Interviewer: The target is a DUF1843 domain-containing protein from Hyphomicrobiales: MKKSQPVHPIVGTVSHATQTELQRLAMMMMQLDMAVAMAREKGLLEAQGTLELALAEARRARDRLLQ

The starting nanobody, numbered sequentially, is: QVQLVESGGGLVQAGGSLRLSCAASGRTSGIEVVGWFRQAPGKEREIVGAIFGSDNSTYYADSVRGRVTISRDYAQNTVYLQMNSLKPEDTAVYYCAALADLPDYYSGRLIAYVYWGQGTQVTVSS

Predicted starting complex, target first:
Amino acid sequence: MKKSQPVHPIVGTVSHATQTELQRLAMMMMQLDMAVAMAREKGLLEAQGTLELALAEARRARDRLLQ
Amino acid sequence: QVQLVESGGGLVQAGGSLRLSCAASGRTSGIEVVGWFRQAPGKEREIVGAIFGSDNSTYYADSVRGRVTISRDYAQNTVYLQMNSLKPEDTAVYYCAALADLPDYYSGRLIAYVYWGQGTQVTVSS
């Protein structure tokens, strides 16, 4: 597998520690997305909103590491 | 967009093995990670493991560590979950999910989206 993805804007090589953190954030995002979907299905509007905010924060954290 | 389709589920005896497939289609070049999840009756959906596109490294949850292997076939855009030494408590619907970085039309920046498959049933009889 190549170190950079074809559509990813990163130029150059990220460190091993940064790559590990990116992987942890990706896992967190998938789990938060699952939780958002469950909250939406159950009609839990406040919980859904809070989880969407958490997902947005995880996305921003990941974006900062990709700079 | 990205579409994911799981297959390979079925009925298997305890101690047996089963291989699940997650076939990806659409804009697959942006996929950064494919994860496997499962939901047993009456329980919350939980992660089983994942494979990362950047380095092919894998993660496995403690409940399945040593009994499962995740691998991928680039030519077929497919990720596999090989499950061995199956136990009745592995009975669940198994889902794959992908996080993909795709271009945002307005900004041109990559935005990460999560896509889910429909699930495939695995039943382990004692």

Designer: All structures and binding changes here come from computational prediction, not measurement.

Interviewer: What happens with Gly35→Asn + Asp55→Ile in the binder?

Designer: Gly35 in CDR1 grazes target Met30, and Asp55 in CDR2 hydrogen-bonds to target Gln23. The pair is predicted to weaken binding, so the start remains the working design. No reliable pose emerges. Isoleucine cannot make that hydrogen bond, though asparagine might also crowd Met30.

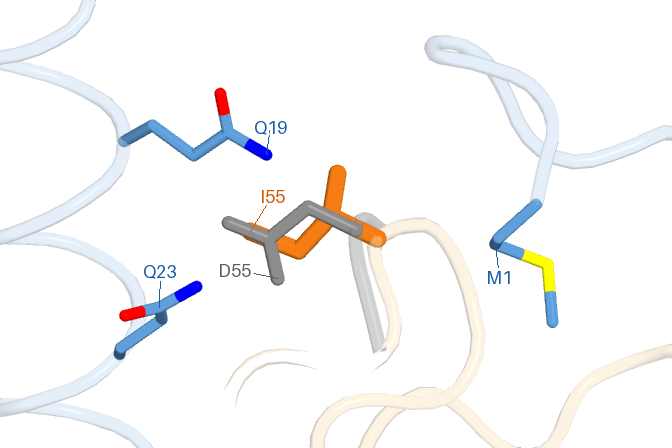
Asp55→Ile is overlaid on the earlier pose near target Gln19 and Gln23, with the old side chain gray, the new orange and target residues blue. In every panel, a dashed line is a polar contact in that particular model; the description keeps to bonds found in a majority of the models.

Interviewer: And Gly30→Leu + Leu99→Ala?

Designer: Gly30 in CDR1 has no stable contact, while Leu99 in CDR3 rests against target Ala26 and Met29. This scores below the working design and is dropped. The pose is uncertain, perhaps because alanine covers less of that hydrophobic patch.

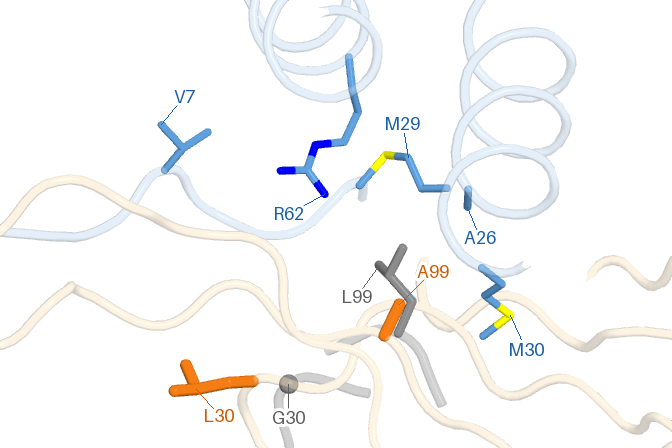
Leu99→Ala and Gly30→Leu are shown with target Ala26, Met29 and Met30.

Interviewer: What about Leu102→Val + Tyr113→Glu?

Designer: Neither CDR3 residue consistently touches the target. The pair is predicted to be beneficial and becomes the working design. The pose shifts, and Glu113 brushes target Arg59, while Val102 has no steady partner. Opposite charges may help, but neither swap is isolated.

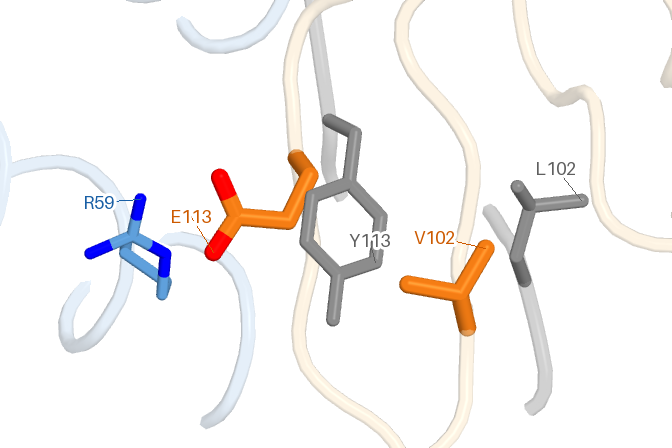
Tyr113→Glu and Leu102→Val are shown with target Arg59.

Interviewer: How does Gly53→Trp + Tyr105→Asp do?

Designer: Gly53 in CDR2 and Tyr105 in CDR3 both lack lasting target contacts. The calculation favors the pair, and both carry forward. Neither replacement gains a steady partner, so the contacts don't explain it.

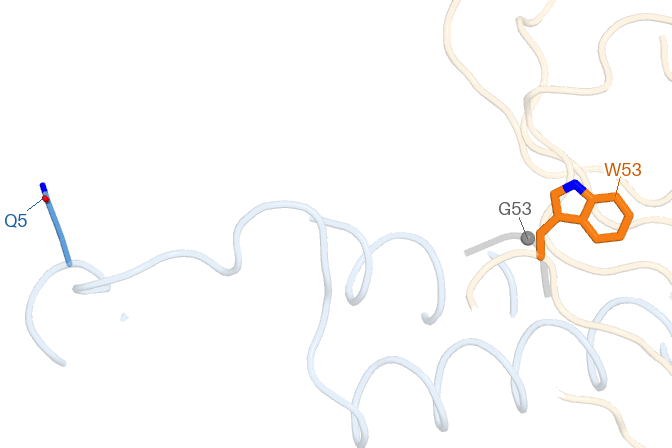
Gly53→Trp is shown with target Gln5.

Interviewer: What about Asp55→Ser + Ser57→Arg in CDR2?

Designer: Asp55 now lies against target Gln19 and hydrogen-bonds to it and Gln23, while Ser57 also bonds to Gln23. The design scores far below the working design and is discarded. Its placement is unreliable. Serine may be too short at 55, or arginine too bulky at 57.

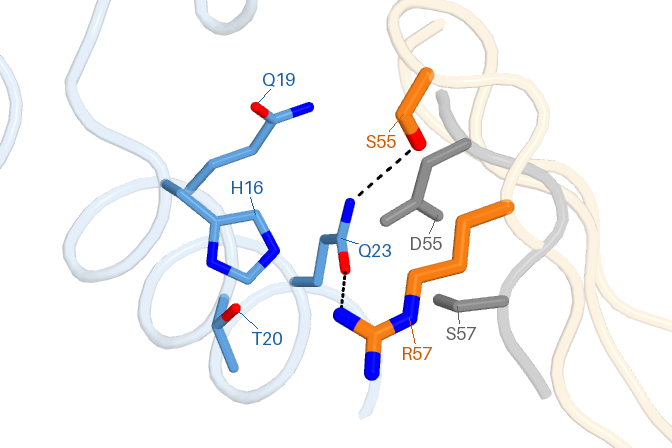
Asp55→Ser and Ser57→Arg are shown with target Gln19 and Gln23.

Interviewer: And Phe52→Leu + Ala97→Phe + Asp101→Val?

Designer: Phe52 in CDR2 covers target Gln23 and Met27. In CDR3, Ala97 skims target Met30 and Asp101 forms a salt bridge with target Arg62. The trio is predicted to weaken binding greatly and is set aside. No dependable pose remains. Losing the ring, adding bulk or removing the charge could each contribute.

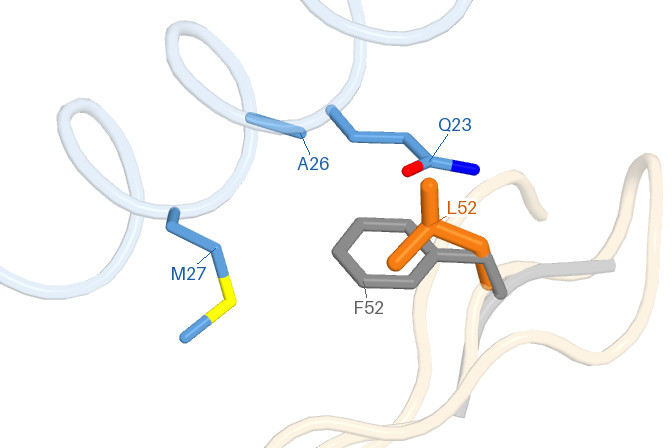
Phe52→Leu is overlaid on the earlier pose beside target Gln23, Ala26 and Met27.

Interviewer: What does Glu32→Ile + Ala97→Met do?

Designer: Glu32 in CDR1 lightly touches target Ala26 and Arg62, and Ala97 grazes target Met30. The pair is strongly disfavored by the calculation and is not kept. Ile32 retains the light contacts, and Met97 packs against Met30, so more contact need not help. Lost charge near Arg62 or strain around Met97 may be responsible.

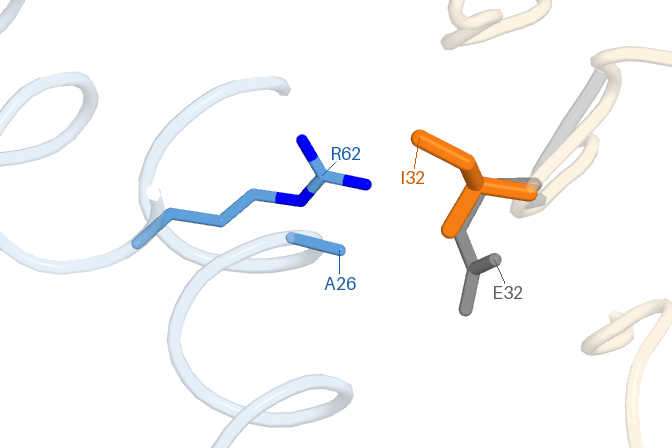
Glu32→Ile is shown with target Ala26 and Arg62.

Interviewer: And Leu110→Asn alone?

Designer: Leu110 in CDR3 has no regular target partner. The swap is predicted to be neutral, so leucine stays. Asparagine finds no partner either, which probably explains the indifference.

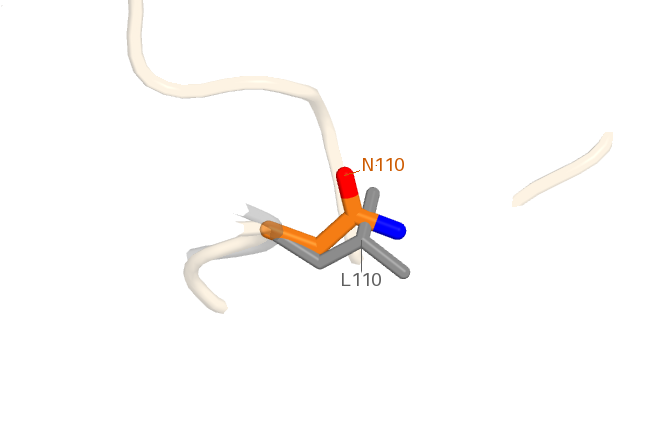
Leu110→Asn is shown with no target residue close enough to draw.

Interviewer: What about Val33→Ala?

Designer: Val33 in CDR1 sits against target Met30. This swap is predicted to strengthen binding and joins the working design. Ala33 only brushes target Ala26 and Met30, but binder Phe37, Ala97 and Val114 gain packing on target Gln31, Met30 and Met29, respectively. Binder Glu44 loses target Met38. The smaller side chain may let its neighbors settle closer to the helix.

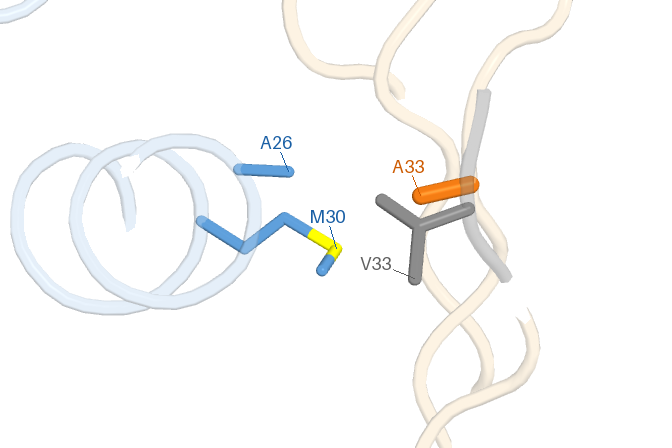
Val33→Ala is shown with target Ala26 and Met30.

Interviewer: How does Glu32→Arg + Ser57→Lys fare?

Designer: Glu32 just reaches target Arg62, and Ser57 hydrogen-bonds to target Gln23. The pair is predicted to be highly deleterious and is dropped. No trustworthy pose appears. Arg32 may repel Arg62, and lysine may be too long for serine's place.

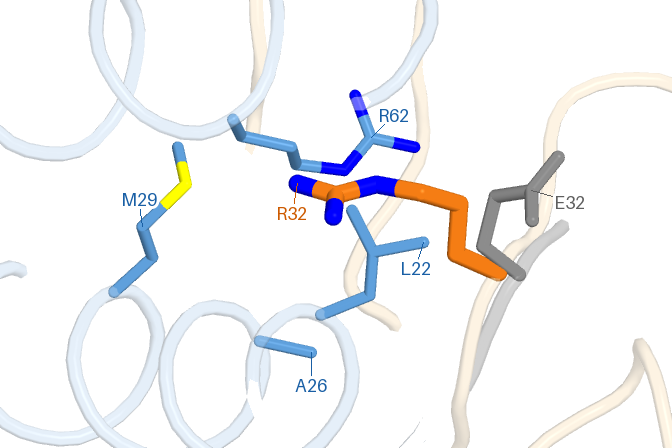
Glu32→Arg is overlaid on the earlier pose near target Ala26 and Arg62.

Interviewer: And Gly35→Leu + Ala97→Leu?

Designer: Gly35 skims target Met30, and Ala97 now packs against it. This scores far below the working design, which stands. The pose is unresolved. Leucine usually suits methionine, but there is probably too little room here.

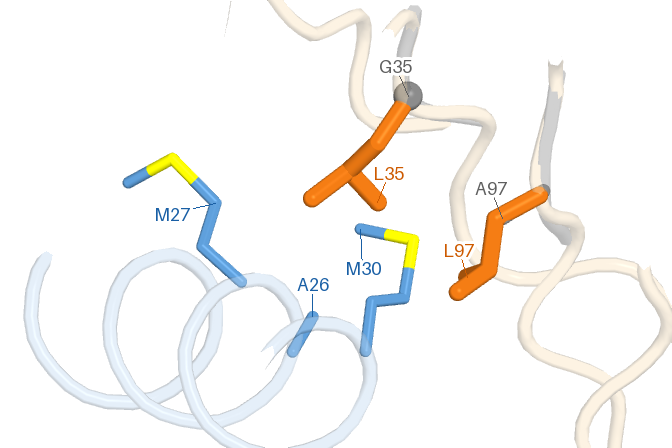
Ala97→Leu and Gly35→Leu are overlaid on the earlier pose near target Met27 and Met30.

Interviewer: What about Asp55→Glu + Leu99→Gly + Asp101→Ala?

Designer: Asp55 bonds to target Gln23, Leu99 rests on target Ala26, Met29 and Arg62, and Asp101 pairs with Arg62. The calculation heavily disfavors the trio, so none is kept. The binder has no clear placement, plausibly because CDR3 gives up both hydrophobic packing and a salt bridge.

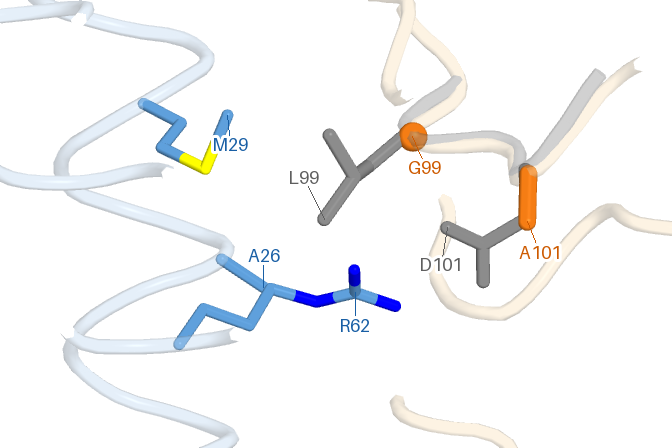
Leu99→Gly and Asp101→Ala are overlaid on the earlier pose near target Ala26, Met29 and Arg62.

Interviewer: What does Leu110→Asn do now that Ala33 is present?

Designer: Leu110 still lacks a steady contact. The design scores about level with the working design and is not adopted. Asn110 again makes no lasting contact.

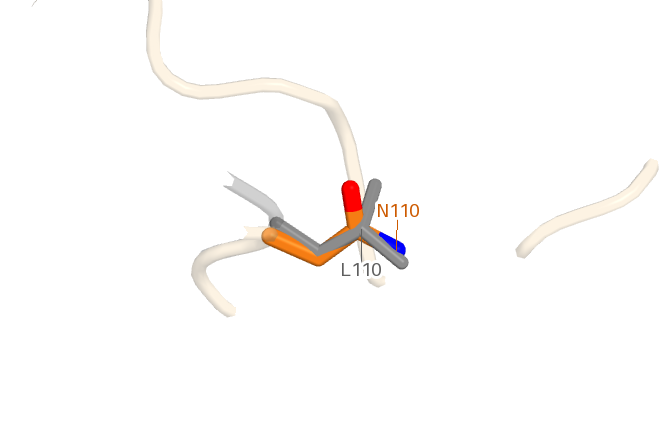
Leu110→Asn is shown without target residues, none being near enough.

Interviewer: And Asp55→Glu + Tyr59→Glu + Leu99→Met?

Designer: Asp55 bonds to target Gln23, binder Tyr59 in CDR2 lies on target Met27, and Leu99 contacts target Ala26, Met29 and Arg62. The trio is predicted to be neutral, leaving the working design unchanged.

Glu55 bonds to target His16 and Gln23 and packs against Gln19. Met99 preserves leucine's contacts, while Glu59 loses Met27. Binder Phe52 gains target Ala26, but binder Ala50 and Ala97 lose target Met27 and Met30, respectively. Gains and losses may cancel. Glu55 is tolerated here, suggesting that the earlier trio containing it suffered mainly from its CDR3 swaps.

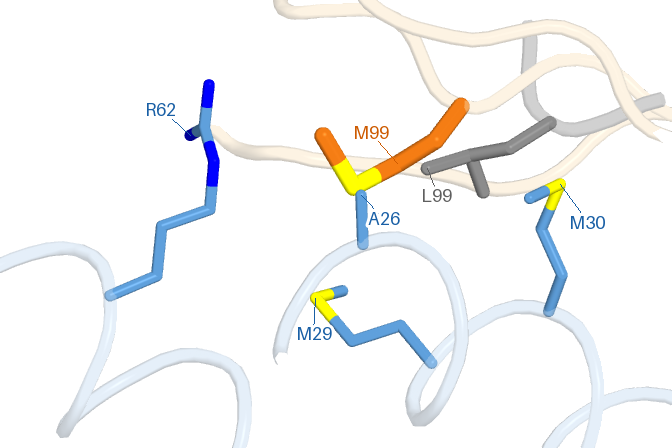
Leu99→Met is shown with target Ala26, Met29, Met30 and Arg62.

Interviewer: What about Phe52→Leu + Ser57→Ile + Ile111→Arg?

Designer: Phe52 covers target Gln23 and Met27, Ser57 bonds to Gln23, and Ile111 in CDR3 leans on target Arg59. These swaps are predicted to weaken binding sharply and are discarded. No convincing pose results. CDR2 loses a ring and a hydroxyl, and Arg111 may repel Arg59, but their effects cannot be separated.

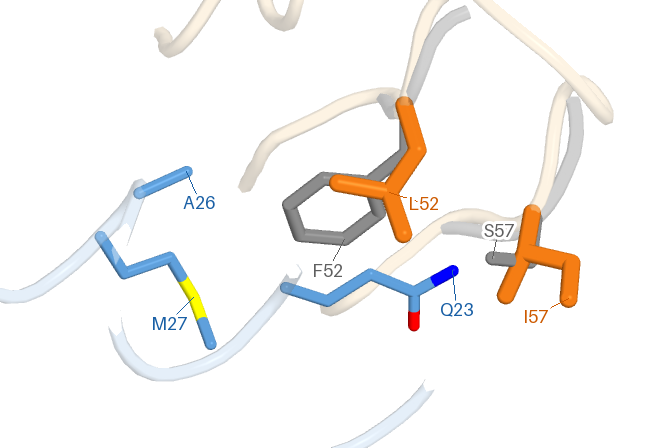
Phe52→Leu and Ser57→Ile are overlaid on the earlier pose near target Gln23 and Met27.

Interviewer: And Ser29→Glu + Glu32→Asp + Leu110→Asn?

Designer: Ser29 in CDR1 and Leu110 have no stable partners, and Glu32 only grazes target Arg62. This scores above the working design and replaces it. Asp32 forms a salt bridge with Arg62, perhaps because the shorter acid positions its charge better. Asn110 now lies against target Val7, in a loop, and hydrogen-bonds to its backbone. Glu29 has no steady contact. Asn110 alone was neutral, so any contribution seems to depend on the accompanying swaps.

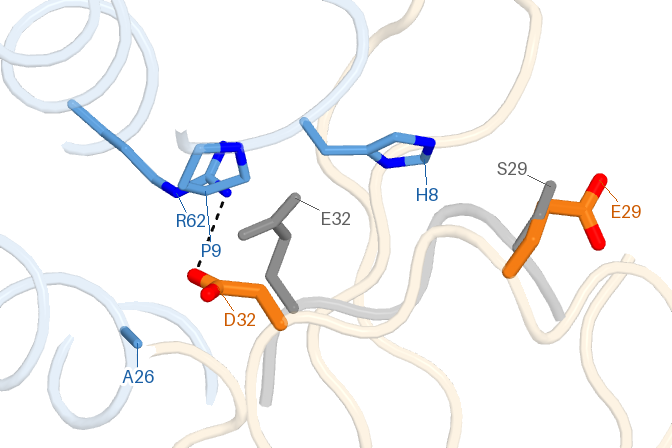
Glu32→Asp and Ser29→Glu are shown with target His8, Pro9, Ala26 and Arg62.

Interviewer: Which design is best overall?

Designer: That one, which scores far above the start and has a confidently predicted interface. It carries Ser29→Glu + Glu32→Asp + Val33→Ala + Gly53→Trp + Leu102→Val + Tyr105→Asp + Leu110→Asn + Tyr113→Glu.

Its sequence is: QVQLVESGGGLVQAGGSLRLSCAASGRTEGIDAVGWFRQAPGKEREIVGAIFWSDNSTYYADSVRGRVTISRDYAQNTVYLQMNSLKPEDTAVYYCAALADVPDDYSGRNIAEVYWGQGTQVTVSS

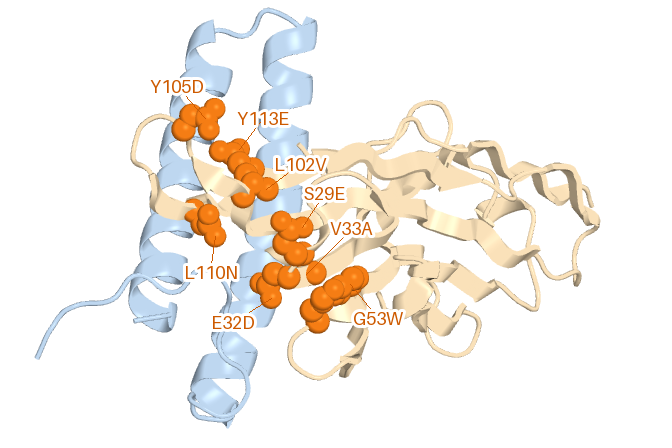
The final complex shows the target in pale blue, the binder in pale orange and side chains differing from the start as orange spheres.

Interviewer: So what does this target want from a binder?

Designer: The predictions favor hydrophobic cover for its methionine-rich helical face. Binder Ile47, Ala50, Phe52 and Tyr59 meet target Met27, while binder Phe37, Val114 and Trp116 cover the stretch from target Met29 to Met34. Leucine, or possibly methionine, suits binder position 99. Near target Met30, small residues are favored at binder positions 33, 35 and 97.

Around that core, the predictions favor polar partners. Binder Ser54, Asp55 and Ser57 hydrogen-bond to target Gln23, binder Trp116 to target Asp33, and the backbone of binder Ala112 to target Arg59. Aspartates at binder positions 32 and 101 pair with target Arg62.

Avoid bulk beside Met30 or at binder position 57, shrinking binder Phe52 or Leu99, and removing acids or adding positive charge near the target's arginines. These cautions are inferences, mostly from swaps made in combination.